# An antibody Fv against a bacterial HIT domain-containing protein

The target was a bacterial HIT domain-containing protein: MTEDCLFCRIVAGSVPARVAHETDTVLAFHDINPQAPTHVLVIPKAHHRAVGDLDPVTAGAVLQAAHHVAKAEGLADDGYRLVFNTGRDGGQTVFHVHCHVLGGRSMTWPPG

The starting Fv was: VH: QVQLVQSGGGVVQPGRSLKLSCLASGYNFDEFFMNWVKQRPGRGLEWIGRILPGNDFIHYNQDFKDRFTISRDKSKNTLYLQMNSLRPEDTAVYYCARSLYYSLGDWGQGTLVTVSS VL: DIQMTQSPSTLSASVGDRVTITCKASENVEFLLSWYQQKPGKAPKLLIYGITYLQTGVPSRFSGSGSGTDFTLTISSLQPDDFATYYCGQNFGLTLTFGQGTKVEVK

Predicted starting complex, target first:
């Protein structure tokens, strides 16, 4: 049921968010608890639970929007990290697929 | 429709332990934070903590984390509150609640715990 | 922890009155502010989330407003079903905290 989904409500405008970018099929908004100087979530407007559920067109749109956001945030030259947290071990807490755009500091290795 | 059915309360002596249950139905139990809230008689609401049942991410109010433990059984769609070393000030109604939209959107009926000698 | 302070603690009103309850946060809570209604012997019920958004099934006479640290719940025309205790709550801090409550009672 998408009615209970936090991100579906943000897409619908019934939960507020600070929007960073929007297309016909994609919404990008700032994370309320940022883990880096830039922390933006990029989501398809349609409800999909995880990255593996995305069709190639939607997956491509999300990744292109994520790059657009990174560039608009000034991260293109120094670099950024894109993360999809998936399932328990990936630390997924909202089950509407989202790409984390992280930047504005050095991103360490290993990633977890 | 979402239902949260609570059980496990009662009268206990100080120093004893009690485990409260909250049976969830009508939604995907693993995917929403579940919360415990305390309300002393005639008093306001106190948040105890929350757990994401699918990931075991647990956040506690620091005032409770030394004596209270939140857990769940995913196979039974059941949330638990283990309360140890009970004191008279723990006398309260305890609610479970499901998080929605940064808020507590669905609530159980409450479970009364009475701690008296 | 972010402290939430409600005013007034008790409010006497008649059916048809416009009722206003305020809530102040000790620090900015962004939009993560909710209002709850509780009747004696019953669980709380979510009324408003995100400062202004009505939960499903909540009558349109309820509205929320405010920003940052200062928030208001308004009942435009009080109905008999609205005599209850109201709580604000915030979820921006590490600990979710509630106001002390405002009891709305018959004048």

All structures and binding outcomes here were computed predictions, and none was measured experimentally.

## CDR-H3 and the target's N-terminal region

Round 1 combined H:G54Y and H:Y102Q (H: and L: mark the binder's heavy and light chains, target residues have no prefix, and each chain is numbered sequentially). H:G54, in CDR-H2, had only grazed R88, while H:Y102, in CDR-H3, had rested against L6 and V15. The pair was predicted to be severely damaging. No reliable pose emerged, so neither swap could be singled out.

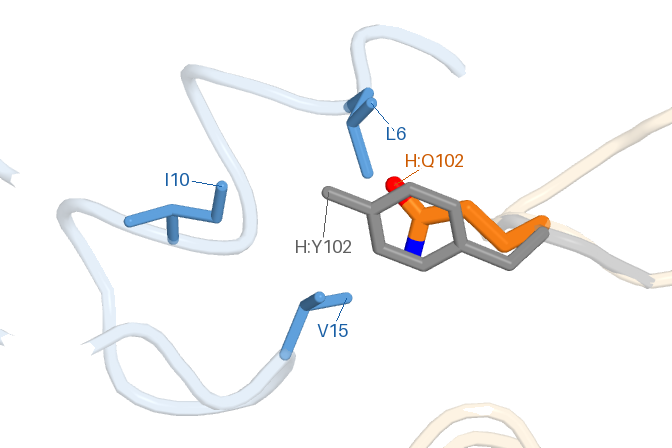
H:Y102Q is laid onto the earlier pose, old side chain gray and new orange, with target L6, I10 and V15 in blue. Throughout, dashed lines are the polar contacts of just the one model drawn; the description keeps to bonds found in a majority of the models.

Round 2 paired H:Y102Q with L:F31I, in CDR-L1, where the phenylalanine had touched P16 and I32. This too was predicted to be very damaging, and the Fv could not be placed with confidence. Both swaps took rings away from nonpolar target residues, which may have cost hydrophobic packing.

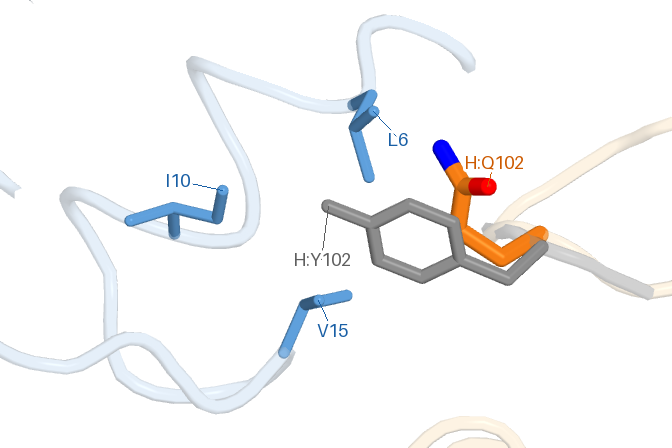
H:Y102Q is overlaid on the earlier pose beside target L6, I10 and V15.

Round 3 tried H:Y101R and L:L32I. H:Y101 had packed against D4, R9 and V15 and hydrogen-bonded to R9 and the E3 backbone; L:L32 had touched target I32. The prediction was again strongly damaging, with no dependable pose. An arginine beside R9 might have been repelled, although the light-chain swap could also have contributed.

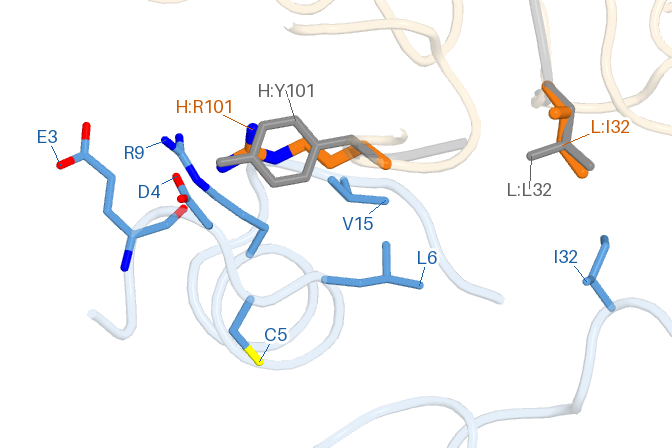
H:Y101R and L:L32I are placed on the earlier pose with target E3, D4, R9, V15 and I32.

Round 4 made H:Y101F alone, removing only that tyrosine's hydroxyl. It was predicted to be advantageous, and the variant replaced the starting Fv as the working design. The ring lost its hydrogen bonds but kept D4, R9 and V15 and reached L6, while L:Y49 gained a hydrogen bond to R9. Added nonpolar packing, perhaps helped by R9's new partner, seemed to outweigh the loss.

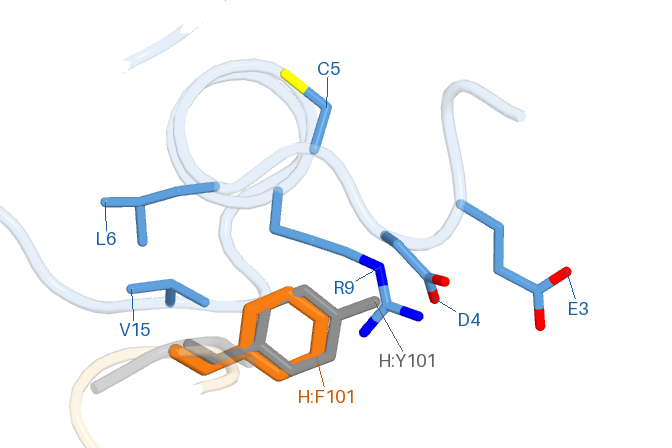
H:Y101F is shown among target E3, D4, L6, R9 and V15.

## The CDR-H2 and CDR-L2 flanks

Round 5 brought together H:G54F, H:N55L and the framework swap L:Y49F. H:G54 had scarcely reached R88, whereas H:N55 had lain against it and hydrogen-bonded to the Q92 backbone. L:Y49 had touched V15 and bonded to R9 and the S14 backbone. Predicted to be advantageous together, all three were kept.

H:F54 now covered G87, R88 and F95, H:L55 met R88 and G91, and L:F49 retained only V15; H:F57 lost its contact with G91. Exposed hydrogen bonds compete with water, so trading them for buried surface plausibly helped, though no single swap could take the credit.

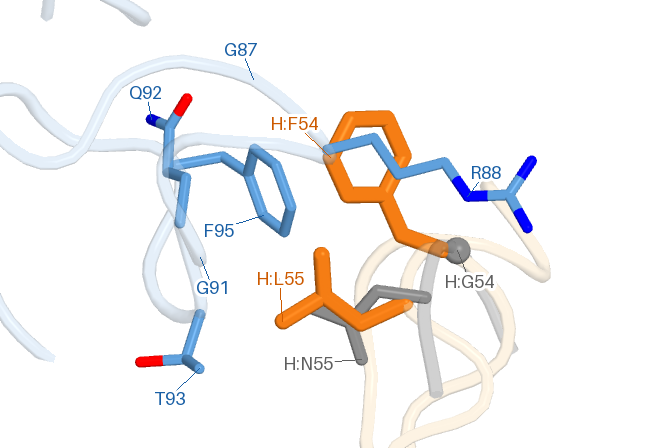
H:N55L and H:G54F appear beside target G87, R88, G91, Q92 and F95.

In round 6, H:F32I changed a CDR-H1 ring lying on D4, and L:G50Y changed a CDR-L2 glycine that brushed P16. The combination was predicted to be highly damaging and gave no trustworthy pose. Crowding by the tyrosine and lost packing on D4 were both possible causes.

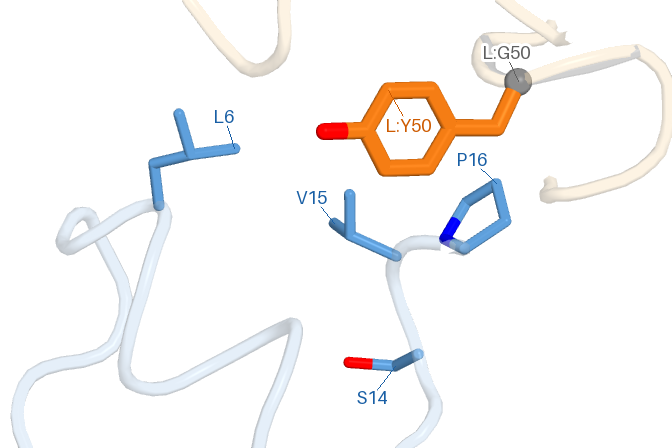
L:G50Y is superimposed on the earlier pose near target S14, V15 and P16.

Round 7 tested L:Y53L, in CDR-L2, where the tyrosine had packed against S14 and P16 and hydrogen-bonded to the G13 backbone. The swap was predicted to be tolerated, leaving things about level, and was not adopted. Leucine only skimmed S14, V15 and P16, which suggested that the tyrosine's contacts had brought little net benefit.

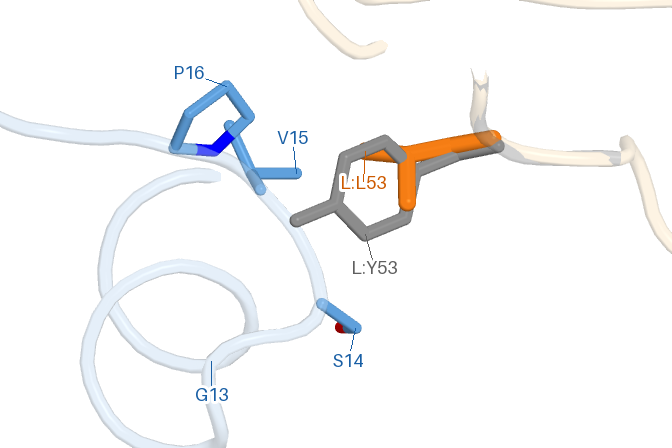
L:Y53L is drawn with target G13, S14, V15 and P16.

Round 8 combined H:F54R, H:L100I and L:Y53S. H:F54 had covered G87, R88 and F95, H:L100 in CDR-H3 had touched D4, and L:Y53 had met G13, S14 and P16. The set was predicted to be severely damaging. Without a reliable pose the cause stayed open, but a positive charge next to R88 was one suspect.

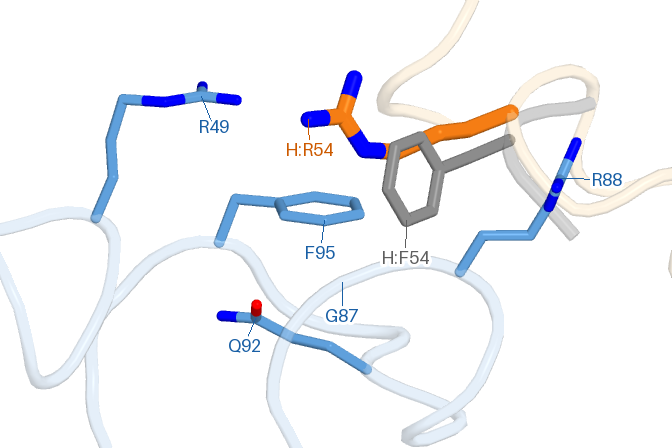
H:F54R is shown with target R49, G87, R88 and F95.

Round 9 made L:G50T and L:Y53F, altering the glycine that brushed P16 and the tyrosine bonded to G13. The pair was predicted to be advantageous and entered the working design. L:T50 now packed against P16, while L:F53 kept S14 and P16 without the hydrogen bond. Threonine may have filled a small gap beside the proline, although neither swap was tested alone.

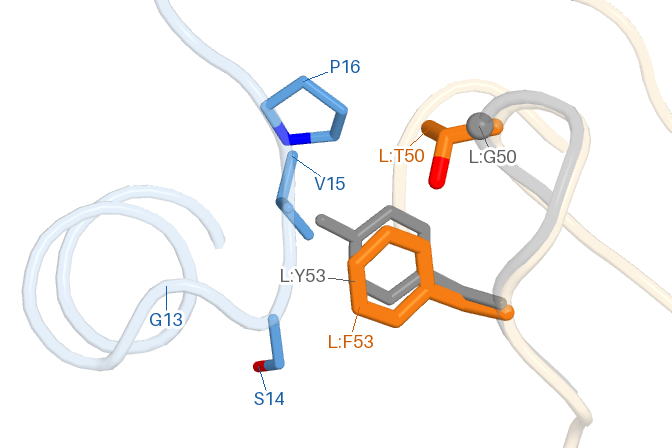
L:Y53F and L:G50T are seen along target G13, S14, V15 and P16.

Round 10 introduced H:L52F, H:F54L and H:Y102K. H:L52, in CDR-H2, had touched T93; H:F54 had covered G87, R88 and F95; and H:Y102 had lain on L6 and V15. The result was predicted to be damaging. H:F52 added F95, but H:L54 lost G87 and H:K102 merely grazed L6. The lost packing probably outweighed the gain, a charged lysine being a poor match for leucine and valine.

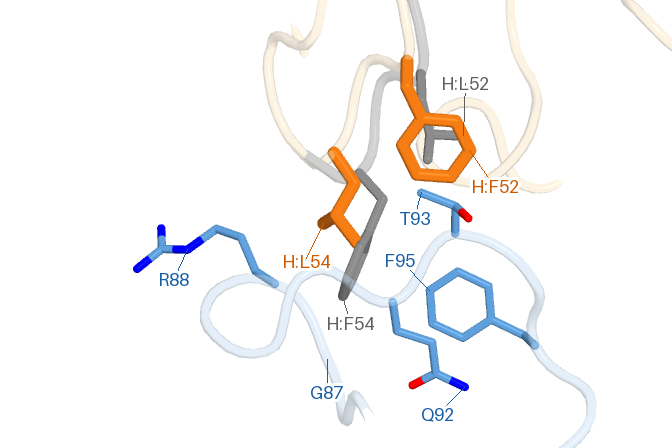
H:F54L and H:L52F appear near target G87, R88, T93 and F95.

## The contacts around D4

Round 11 joined H:F54L with H:R98D and L:F31H. Besides the ring on G87, R88 and F95, this changed a CDR-H3 arginine salt-bridged to D4 and the ring on P16 and I32. A strongly damaging effect was predicted, and no pose was convincing. Turning an attraction to D4 into a likely repulsion offered the simplest explanation, though not the only one.

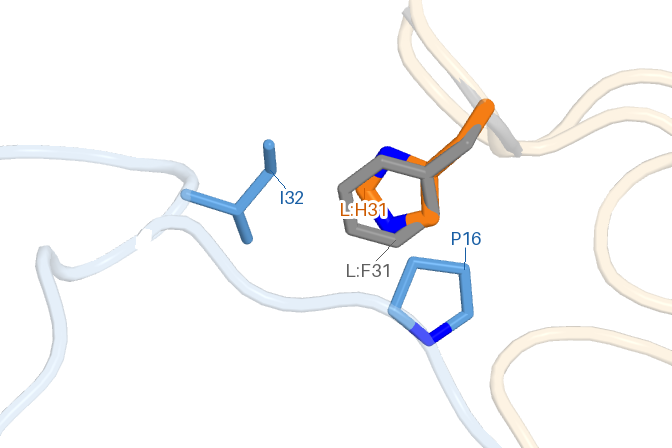
L:F31H is laid onto the earlier pose beside target P16 and I32.

Round 12 made the reversion H:F101Y, on the ring that touched D4, L6, R9 and V15. Restoring the hydroxyl was predicted to be damaging. The hydrogen bonds to E3 and R9 returned and the L6 contact disappeared, mirroring round 4. The site appeared to prefer a wholly nonpolar ring even with polar partners available.

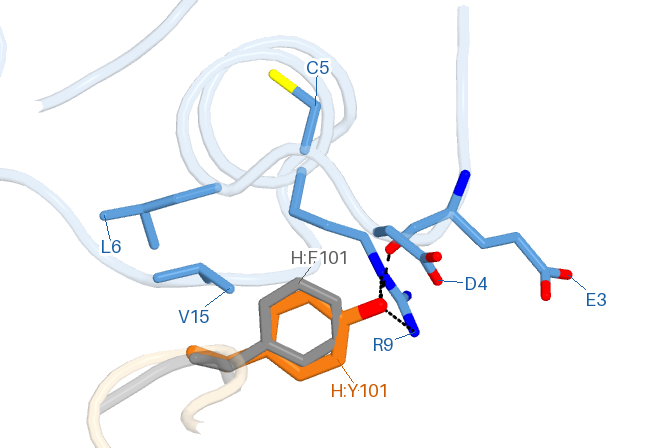
H:F101Y is drawn among target E3, D4, L6, R9 and V15.

Round 13 repeated H:F101Y and added H:Y102Q and L:F49Y. Both heavy-chain rings had contacted L6 and V15, while L:F49 by then only brushed R9, S14 and V15. Together the swaps were predicted to be very damaging. H:Y101 regained its hydrogen bonds, and L:Y49 bonded to R9 and touched V15. However, H:Q102 held only L6, and neither heavy-chain residue packed on V15, so the polar contacts apparently could not replace that coverage.

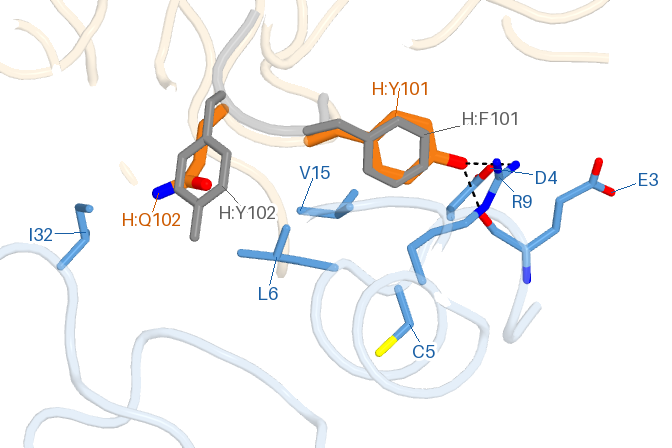
H:F101Y and H:Y102Q are shown with target E3, D4, L6, R9 and V15.

## The outer loops and the salt bridges

Round 14 tried H:E31Q, H:L55Y and L:F92Y. H:E31, in CDR-H1, had formed a salt bridge with R49 and touched F95; H:L55 had met R88 and G91; and L:F92, in CDR-L3, had rested on I32. The trio was predicted to be damaging.

H:Q31 kept F95 but lost the bridge, and L:Y92 stayed on I32. H:Y55 spread over G87, R88 and F95 as H:F54 lost G87 and R88. Nearby, H:F33 gained T93, H:L52 gained F95 and H:F57 regained G91. Those gains seemingly did not offset the lost charge pair or competition between adjacent rings.

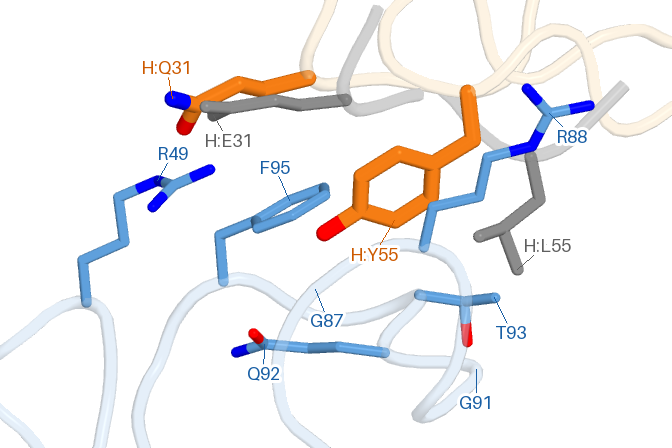
H:L55Y and H:E31Q appear with target R49, G87, R88, G91 and F95.

Round 15 made only L:F31Y, on the ring facing P16 and I32. It was predicted to be tolerated, with no clear gain, and the working design stayed as it was. Tyrosine preserved the packing and added a hydrogen bond to the P16 backbone, which perhaps just repaid the cost of stripping water from the hydroxyl.

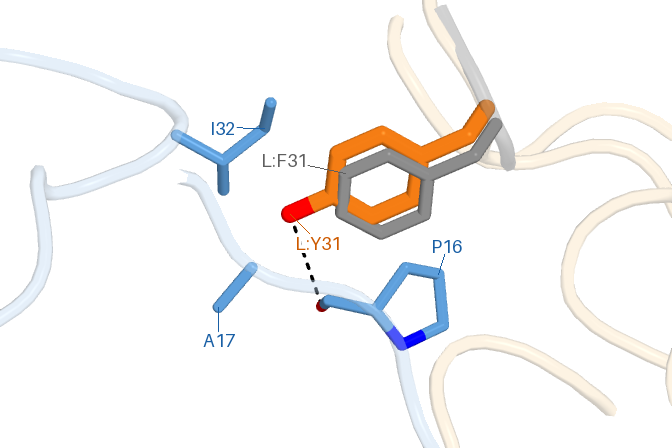
L:F31Y is shown beside target P16, A17 and I32.

In round 16, H:R98K and H:L100H changed the arginine bridged to D4 and the leucine packed against it. The prediction was severely damaging, with no settled pose. Lysine kept the charge, so arginine's reach and shape may have mattered, or histidine may have fitted poorly in the leucine's place.

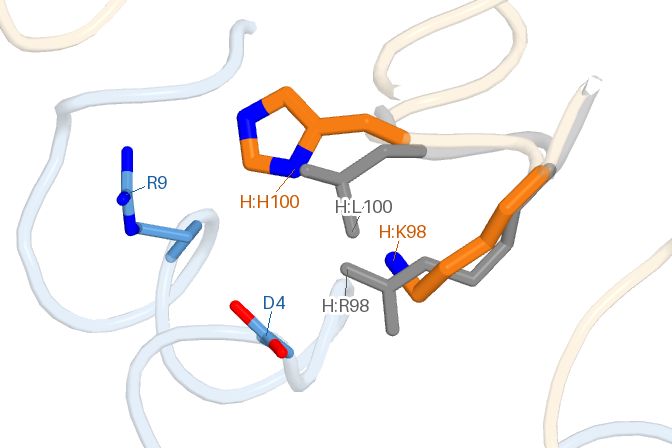
H:R98K and H:L100H are overlaid on the earlier pose near target D4 and R9.

Round 17 combined H:R98G, H:Y102V and L:T50L. The old residues had, respectively, bridged to D4, covered L6 and V15, and touched P16. These swaps were predicted to be highly damaging and left the Fv's placement uncertain. Removing the charge and a ring from CDR-H3 was a plausible cause, though leucine might also have crowded P16.

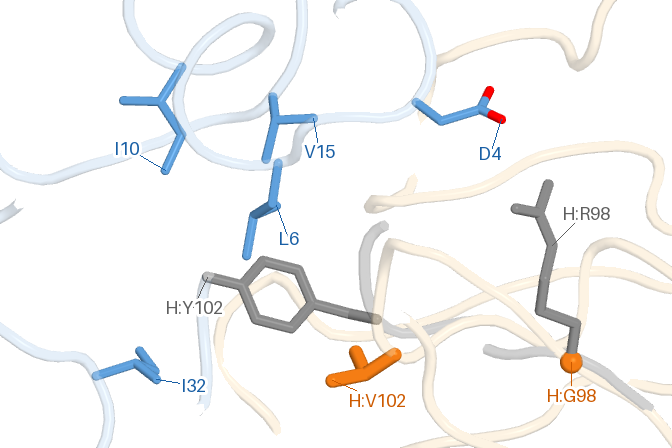
H:Y102V and H:R98G are placed on the earlier pose with target D4, L6, I10 and V15.

Round 18 made H:L52F, H:F57L and L:F31Y. H:L52 had touched T93, its CDR-H2 neighbor H:F57 no longer had a consistent target contact, and L:F31 had faced P16 and I32. The combination was predicted to be advantageous and was kept.

H:F52 spanned T93 and F95, L:Y31 again added its bond to the P16 backbone, and H:L57 found no regular partner. Since L:F31Y alone had been neutral, the extra packing on F95 was an appealing explanation, perhaps masked by the other swaps in round 10. An indirect effect of H:F57L remained possible.

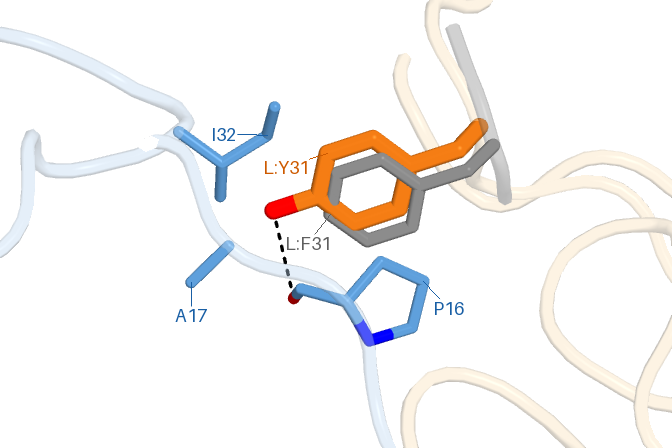
L:F31Y is drawn next to target P16, A17 and I32.

## The whole interface

The round 18 design was the best overall and was predicted to bind far better than the start. It carried H:L52F, H:G54F, H:N55L, H:F57L, H:Y101F, L:F31Y, L:Y49F, L:G50T and L:Y53F.

Its sequence was: VH: QVQLVQSGGGVVQPGRSLKLSCLASGYNFDEFFMNWVKQRPGRGLEWIGRIFPFLDLIHYNQDFKDRFTISRDKSKNTLYLQMNSLRPEDTAVYYCARSLFYSLGDWGQGTLVTVSS VL: DIQMTQSPSTLSASVGDRVTITCKASENVEYLLSWYQQKPGKAPKLLIFTITFLQTGVPSRFSGSGSGTDFTLTISSLQPDDFATYYCGQNFGLTLTFGQGTKVEVK

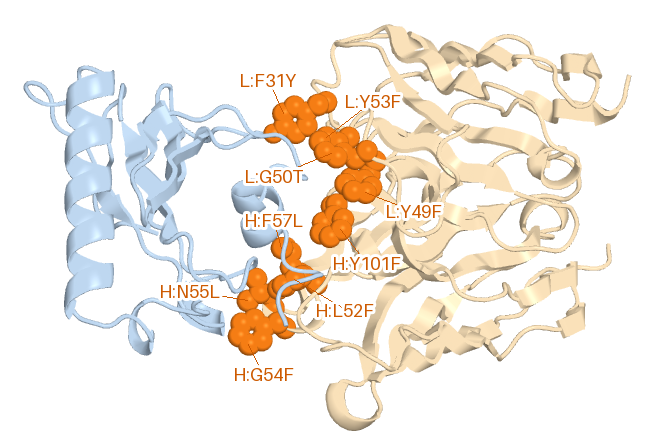
The final complex shows the target in pale blue and the binder in pale orange, with side chains changed from the start as orange spheres.

The predictions favored broad nonpolar packing alongside preserved salt bridges. The clearest preference was for H:F101 over tyrosine against D4, L6, R9 and V15. Around it, the better designs retained aromatic H:Y102 on L6 and V15, H:F32 and H:L100 against D4, and the charge pairs of H:R98 with D4 and H:E31 with R49.

On the flanks, the predictions favored hydrophobic H:F52, H:F54 and H:L55 over the stretch from G87 to F95, and small L:T50 with L:F53 at P16. Either L:F31 or L:Y31 suited P16 and I32, with L:E30, L:L32 and L:F92 also surrounding I32.

The changes to avoid, judged mostly from combined swaps, were removing the CDR-H3 rings, disturbing either salt bridge, placing bulky residues at L:50, and putting a positive charge at H:54 beside R88, which already had framework H:K74 nearby in the final design. Extra hydrogen bonds alone brought no predicted benefit, and were unfavorable where they came at the expense of packing.